Nanobody design against a Chitinophagaceae polyketide cyclase / dehydrase

The target was a protein from Chitinophagaceae annotated as "polyketide cyclase / dehydrase and lipid transport", possibly a single domain of it. The site spanned helices and loops near both ends of its chain, and the binder was a 119-residue nanobody. Every structure described here was modelled, and each reported effect on binding came from computation rather than experiment.

Target sequence: MKTLLLVLNLSISINRSADDVYAYMANAENLPQWAAGLCTSIQRTNTANVWQINNGEARVRFVEKNKFRIVDHYVRAKPGEKEVYIPIRVIEHDDACEIVFTLFRLPGMTDEEFKKDMGNVQKDLDTIKAIMERKVN

Starting nanobody: EVQLLESGGGLVQPGGSLRLSCAASGRTISKLLVAWFRQAPGKERELVSEILTSGTIKYADSVKGRFTISRDNSKNTLYLQMNSLKPEDTAVYYCNALEVWGNKINEYWGQGTLVTVSS

Here is the predicted structure of the unmutated complex.
Amino acid sequence: MKTLLLVLNLSISINRSADDVYAYMANAENLPQWAAGLCTSIQRTNTANVWQINNGEARVRFVEKNKFRIVDHYVRAKPGEKEVYIPIRVIEHDDACEIVFTLFRLPGMTDEEFKKDMGNVQKDLDTIKAIMERKVN
Amino acid sequence: EVQLLESGGGLVQPGGSLRLSCAASGRTISKLLVAWFRQAPGKERELVSEILTSGTIKYADSVKGRFTISRDNSKNTLYLQMNSLKPEDTAVYYCNALEVWGNKINEYWGQGTLVTVSS
């Protein structure tokens, strides 16, 4: 018997083609630009689609490049810990697009911790929009 | 602090060519999101071309096939080669750069260089 976890879909509309936004987000080397709470540095590993972050034990695994503009990734903070699934979609809408970021509330997370995560994700999405639209301020 | 200095503007006849340069200082241009904008008299500033961090290059539809953006990292310089110039290309051309890290975006503009396409 498991209680369903709280799930929020956070989204942002970007006046830029879905292909351009997907190409930006699918490039893991861009994580330090927009995913500030997750990643300050990133380096390749010997395993395809798996990246070392923050010069430490943490790893991010990206799904393969694909035609569906899926940018899912899996974050493992420490060896032996369960990966955290981060589903992300770039959805085409005419000449523009929508990013949808699914945020799961993890077991044991307080309301304050979850609100912080929501705020961090919104800031990340706002950053991607500013970069892709080149509208700063 | 990043500084951008454009050069290469001037008067040219329709069908002519010009090459604009933007010398960057204070930061390596390869670490910046770089672009050219232009502003014609009485009009809003518009994006002409840009180089994304992926290396992908984009052009405004009005300049595709005629303009070429490039950069030379050894000279820390961004270029815009403008061929087959039209009177409609008359504008002040601006170099633009974004420095992005950790959700922080710093934007830098050059002073502009005037391009006049006229008989």
């Amino acid at each position: 018997m498991k209680t369903l976890l709280l799930v929020l879909n956070l989204s942002i509309s970007i006046n830029r083609s879905a292909d351009d936004v997907y190409a930006y987000m699918a490039n893991a080397e861009n994580l330090p630009q927009w995913a500030a709470g997750l990643c300050t540095s990133i380096q390749r590993t010997n395993t395809a689609n798996v990246w070392q972050i923050n010069n430490g034990e943490a790893r991010v695994r990206f799904v393969e490049k694909n035609k569906f503009r899926i940018v899912d990734h899996y974050v493992r903070a420490k060896p032996g810990e369960k990966e955290v699934y981060i589903p992300i979609r770039v959805i085409e809408h005419d000449d523009a697009c929508e990013i949808v970021f699914t945020l799961f509330r993890l077991p044991g997370m307080t309301d304050e911790e979850f609100k912080k995560d929501m705020g961090n994700v919104q800031k990340d999405l706002d950053t991607i929009k500013a970069i892709m639209e080149r509208k700063v301020n | 602090e990043v500084q951008l200095l454009e050069s290469g503007g001037g008067l040219v006849q329709p069908g002519g060519s010009l090459r604009l340069s933007c010398a960057a200082s204070g930061r390596t241009i390869s670490k910046l999101l770089v672009a050219w904008f232009r502003q014609a008299p009485g009009k809003e500033r518009e994006l002409v071309s840009e180089i994304l961090t992926s290396g992908t290059i984009k052009y405004a539809d009005s300049v595709k096939g005629r303009f070429t953006i490039s950069r030379d990292n050894s000279k820390n310089t961004l270029y815009l080669q403008m061929n087959s110039l039209k009177p409609e290309d008359t504008a002040v051309y601006y170099c633009n750069a974004l420095e992005v890290w950790g959700n922080k975006i710093n934007e830098y503009w050059g002073q502009g260089t005037l391009v006049t396409v006229s008989s």

Numbering runs sequentially along each chain, not by an antibody scheme. All mutations were in the binder, and each trial was built on and compared with the reference, the best design up to that point.

Trial 1 made Ser54Glu in CDR2, where the serine had grazed target Asn27. This binder was predicted to outperform the starting design and became the reference. Glu54 lay near the like charge of target Glu29, so the benefit may have come through its neighbours: binder Leu52 now packed on target Met132, and binder Thr53 packed on target Ala23 and hydrogen-bonded to Asn27. Binder Leu33 lost a backbone hydrogen bond to target Arg134.

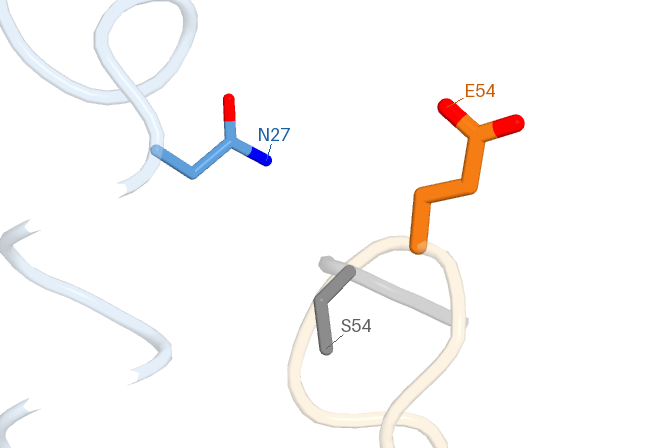
Ser54Glu beside target Asn27, with the old side chain gray, the new one orange and target residues blue. These views use one predicted model apiece and draw its polar contacts as dashes; only those that persist from model to model count as bonds in the text.

Trial 2 made Glu50Asp, shortening a CDR2 side chain that formed salt bridges with target Arg16 and Arg134. The mutation rendered the modelled binder stickier and was kept. Aspartate held the same bridges, and binder Leu33 regained its backbone bond to Arg134, while binder Lys58 left its salt bridge with target Asp20 to pack on Arg16. The shorter acid probably let the binder settle better around the arginines.

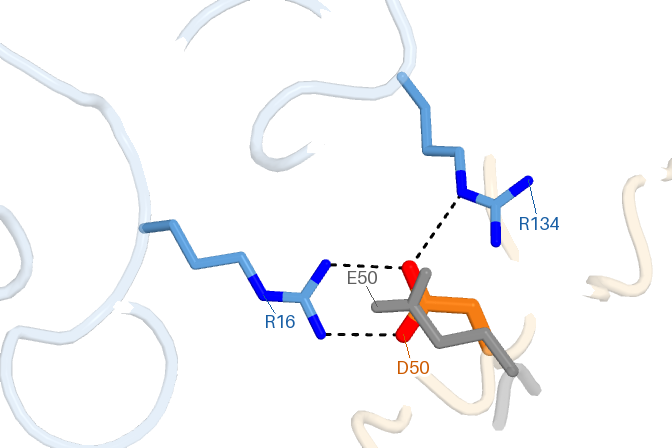
Glu50Asp with target Arg16 and Arg134.

Trial 3 made Leu33Phe in CDR1, where leucine packed on target Ile131 and bonded to Arg134 through its backbone. The variant's predicted binding roughly paralleled the reference, so leucine stayed. The ring kept those contacts and also reached target Tyr24 and Gln33. Losses elsewhere may have offset this, as binder Phe37 left Arg134 and binder Trp101 lost its hydrogen bond to the backbone of target Thr40.

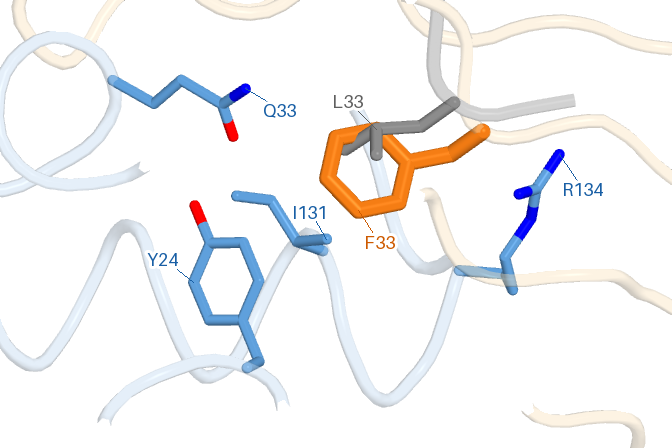
Leu33Phe with target Tyr24, Gln33, Ile131 and Arg134.

Trial 4 made Glu54Ser, reverting a residue that had no steady target contact in the reference. Computed affinity moved sharply downward, and glutamate stayed. Serine only brushed target Ala23, Asn27 and Asn30, and the contacts did not explain so large a drop.

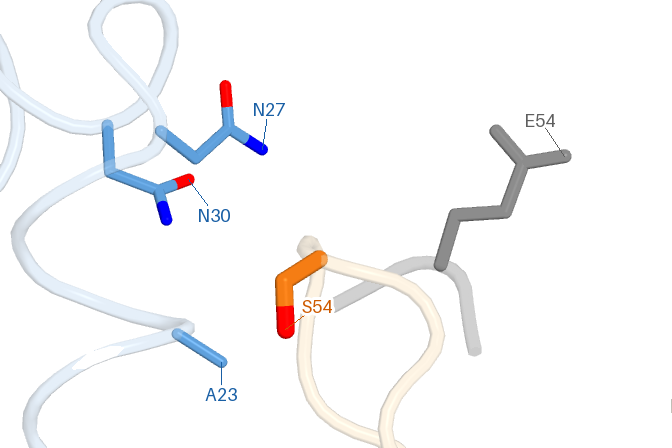
Glu54Ser with target Ala23, Asn27 and Asn30.

Trial 5 combined Asp50Glu with Leu52Thr in CDR2. Asp50 had bridged the target arginines, and Leu52 had packed on target Arg16 and Met132. This binder was predicted to underperform the reference by a wide margin and was dropped. Glu50 kept the bridges, but Thr52 made no steady contact. Binder Val34 and Phe37 lost their hold on Arg134, and binder Lys58 returned from Arg16 to target Asp20. The longer acid may have disturbed the fit, though this trial could not separate the mutations.

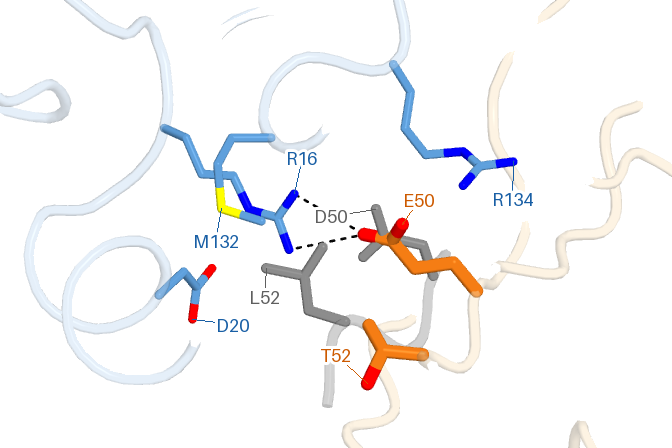
Asp50Glu and Leu52Thr with target Arg16, Asp20, Met132 and Arg134.

Trial 6 paired Glu54Ser with Thr56Ser, also in CDR2. Glu54 had no steady partner, while Thr56 packed on target Asp20 and Ala23. The modelled complex showed impaired binding, and the pair was not kept. Ser56 traded packing for a hydrogen bond to Asp20, and Ser54 skimmed target Ala23 and Asn27. Given trial 4, losing the glutamate was the likelier cause.

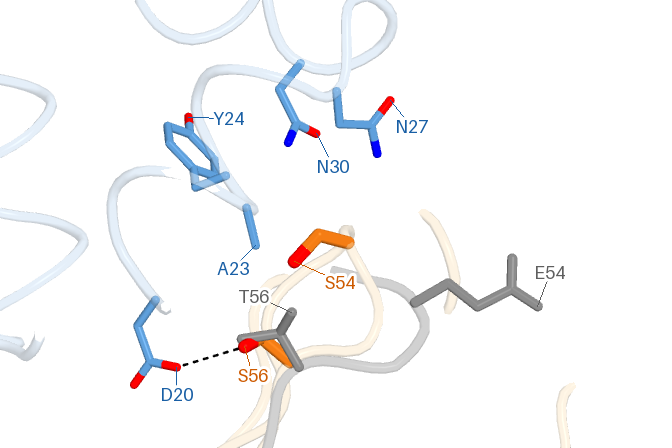
Glu54Ser and Thr56Ser with target Asp20, Ala23, Tyr24, Asn27 and Asn30.

Trial 7 combined Leu52Thr and Thr56Ser, replacing residues that packed on target Arg16 and Met132 and on target Asp20 and Ala23, respectively. The resulting binder was predicted to outperform the reference and took its place. Thr52 only grazed the leucine's partners, while Ser56 packed on and hydrogen-bonded to Asp20. Binder Glu54 now packed on target Ala23 and Tyr24 and hydrogen-bonded to Asn30. Smaller side chains may have let CDR2 lie closer, but neither mutation was tested alone.

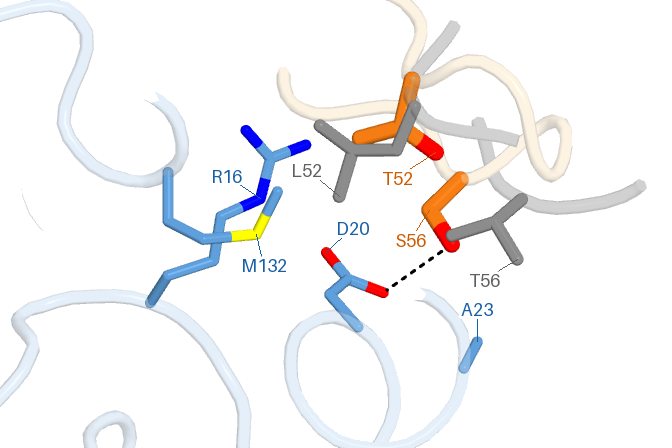
Leu52Thr and Thr56Ser with target Arg16, Asp20, Ala23 and Met132.

Trial 8 made Leu33Tyr, at a residue whose backbone bonded to target Arg134. It left the binder less sticky in the model and was discarded. The nanobody took a different pose, with Tyr33 against target Lys78 and Glu81. Since phenylalanine had been tolerated in an earlier reference, the added hydroxyl may have been hard to bury at the original site.

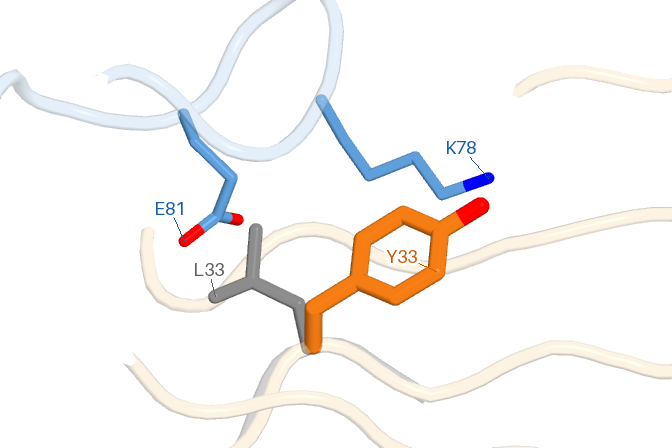
Leu33Tyr with target Lys78 and Glu81, the old binder overlaid on the new pose.

Trial 9 made Val34Trp in CDR1, where valine also bonded to target Arg134 through its backbone. Predicted binding stayed about level with the reference, and valine was retained. Tryptophan made only glancing contact with the arginine, so its bulk apparently added little useful surface.

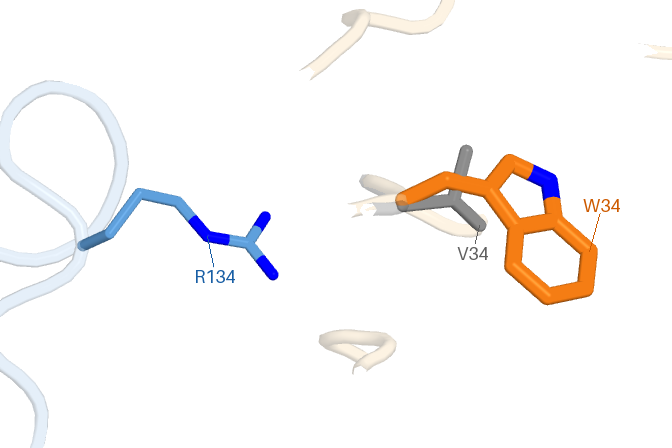
Val34Trp beside target Arg134.

Trial 10 combined Asp50Tyr with Glu107Lys in CDR3. Asp50 had bridged the target arginines, and Glu107 had packed on target Val136. Computed affinity fell steeply, and neither mutation was kept. In an altered pose, Tyr50 packed on target Lys78 and bonded to the backbone of Pro79, while Lys107 had no steady partner. Removing acids and adding a positive charge probably suited the arginine-bearing site poorly, though the individual effects were unresolved.

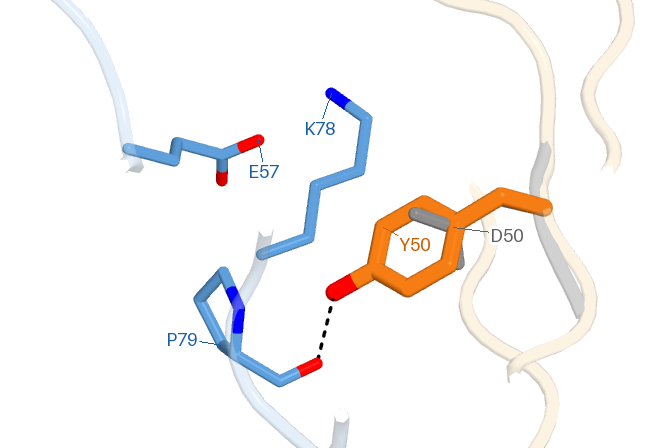
Asp50Tyr with target Glu57, Lys78 and Pro79, the old binder overlaid on the new pose.

Trial 11 made Asn96Phe in CDR3, where asparagine hydrogen-bonded to target Arg134. This binder was predicted to fall far short of the reference and was set aside. The model could not place it reliably on the target. Phenylalanine has no side-chain acceptor for the arginine and may also have crowded it.

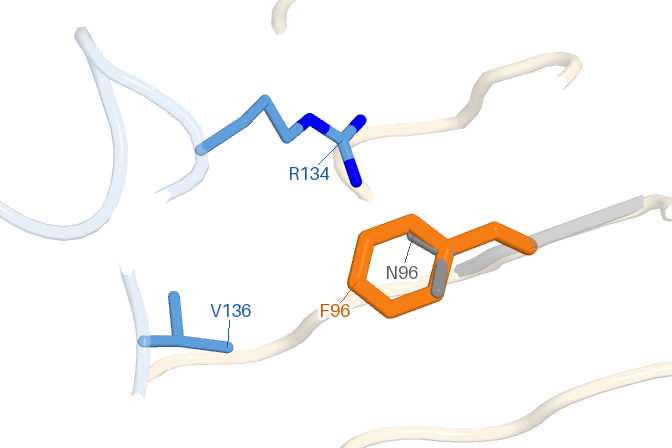
Asn96Phe with target Arg134 and Val136, the variant overlaid on the earlier pose.

Trial 12 paired Thr53Leu with Glu107Pro. Thr53 had grazed target Asn30, and Glu107 had packed on target Val136. The complex showed severely impaired binding in the prediction, so the reference stood. Leu53 merely brushed target Asn30 and Gln33, and Pro107 made no steady contact. Backbone bonds from binder Val34 to target Arg134 and from binder Gly102 to target Gln33 disappeared. Proline may have distorted CDR3, but the leucine could also have contributed.

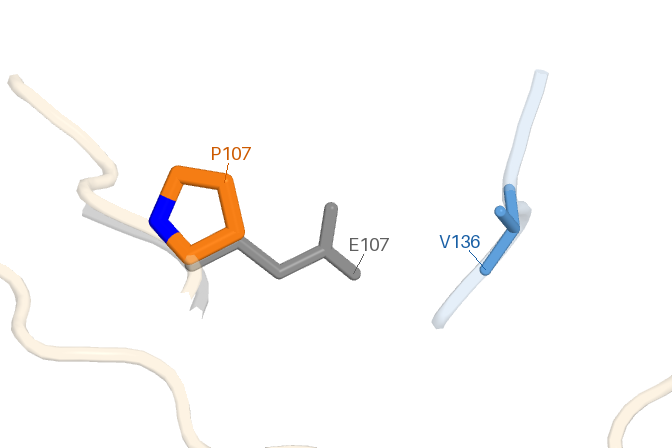
Glu107Pro beside target Val136.

Trial 13 made Leu98Glu in CDR3, where leucine packed on target Ile131, Arg134 and Val136. The variant was predicted to underperform the reference badly and was rejected. No dependable pose emerged. Despite the nearby arginine, a charge was probably costly to bury against the isoleucine and valine.

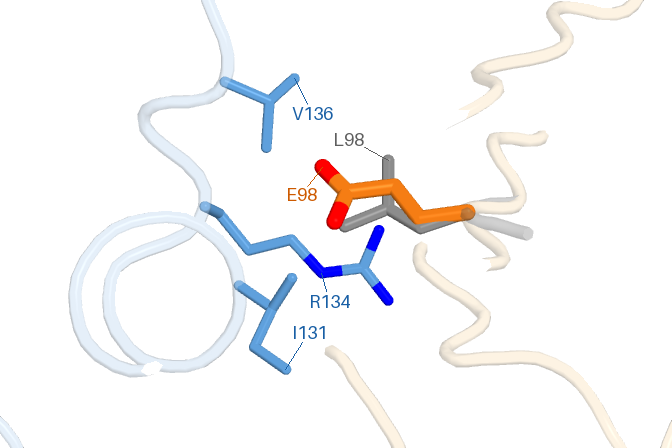
Leu98Glu with target Ile131, Arg134 and Val136, the variant overlaid on the earlier pose.

Trial 14 made Leu33Ile, again at the residue bonded by its backbone to target Arg134. The modelled binder became less sticky, and leucine stayed. The bond survived, leaving the drop unexplained by contacts. Branching next to the backbone may have fitted less well than the shape shared by leucine and phenylalanine.

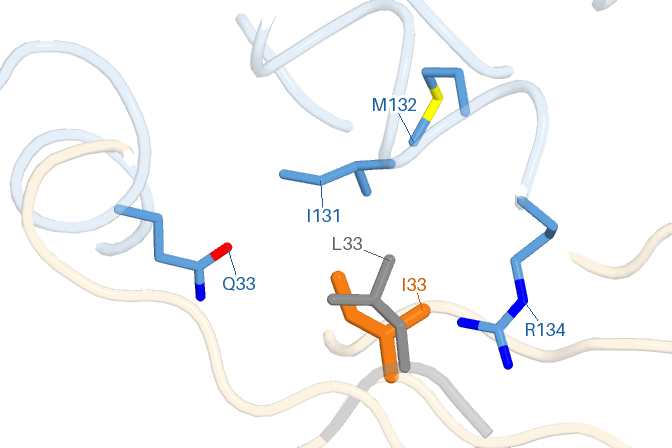
Leu33Ile with target Gln33, Ile131, Met132 and Arg134.

Trial 15 made Asp50Glu alone, where aspartate bridged the target arginines and packed on Arg134. Predicted binding fell far below the reference, which was retained. The bridges persisted but that packing went, as did the packing of binder Ser56, Lys58 and Leu98 on target Asp20, Arg16 and Val136, respectively. New contacts, including a salt bridge from Lys58 to Asp20, did not compensate. In line with trials 2 and 5, the acid's length seemed to govern the surrounding fit.

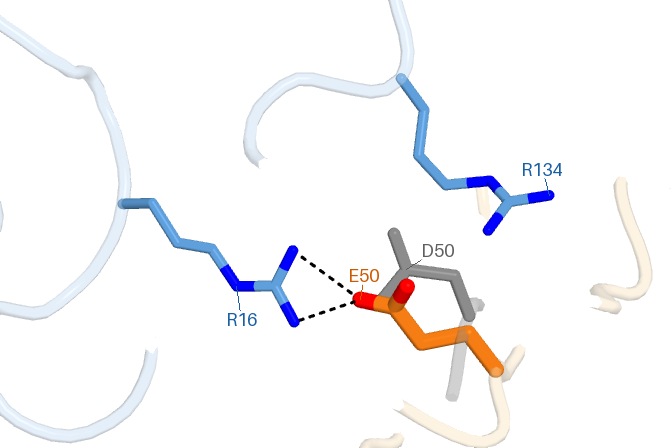
Asp50Glu with target Arg16 and Arg134.

Trial 16 made Asn103Pro in CDR3. The asparagine had hydrogen-bonded to the backbones of target Gln33 and Trp34 and to Asp124 and Thr127, and had packed on Ala36 and Lys123. Computed affinity moved far downward, and the mutation was dropped. Proline kept only the Ala36 contact, binder Trp101 and Gly102 lost contacts with target Pro32, and binder Val34 lost its bond to Arg134. Lacking both a backbone NH and a polar side chain, proline probably could not sustain this network.

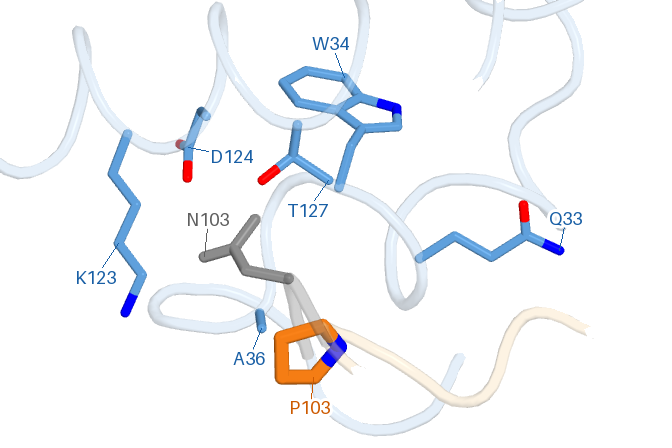
Asn103Pro with target Gln33, Trp34, Ala36, Lys123, Asp124 and Thr127.

The best design was the reference from trial 7, carrying Glu50Asp, Leu52Thr, Ser54Glu and Thr56Ser, all in CDR2. It had a confidently modelled interface and was predicted to bind far better than the start.

Final nanobody: EVQLLESGGGLVQPGGSLRLSCAASGRTISKLLVAWFRQAPGKERELVSDITTEGSIKYADSVKGRFTISRDNSKNTLYLQMNSLKPEDTAVYYCNALEVWGNKINEYWGQGTLVTVSS

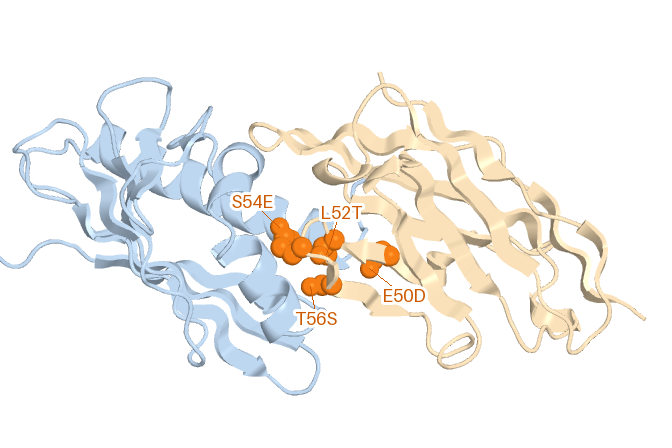
The final complex, with the target pale blue, the binder pale orange and side chains that differ from the start as orange spheres.

Overall, the predictions favored a binder fitted closely around target Arg134, with a short acid at binder position 50 that also reached target Arg16, a hydrogen-bonding asparagine at 96, and a hydrophobic leucine at 98 against target Ile131 and Val136. Binder Asn103 appeared to anchor CDR3 through its polar network. In CDR2 they favored glutamate at 54, near target Tyr24, Asn27 and Asn30, and the small polar pair Thr52 and Ser56. Extra bulk from phenylalanine at 33 or tryptophan at 34 brought no gain. They disfavored glutamate at 50 or 98, serine at 54, phenylalanine at 96, proline at 103, and tyrosine or isoleucine at 33, along with the pairs that replaced binder Glu107, whose own contribution remained uncertain.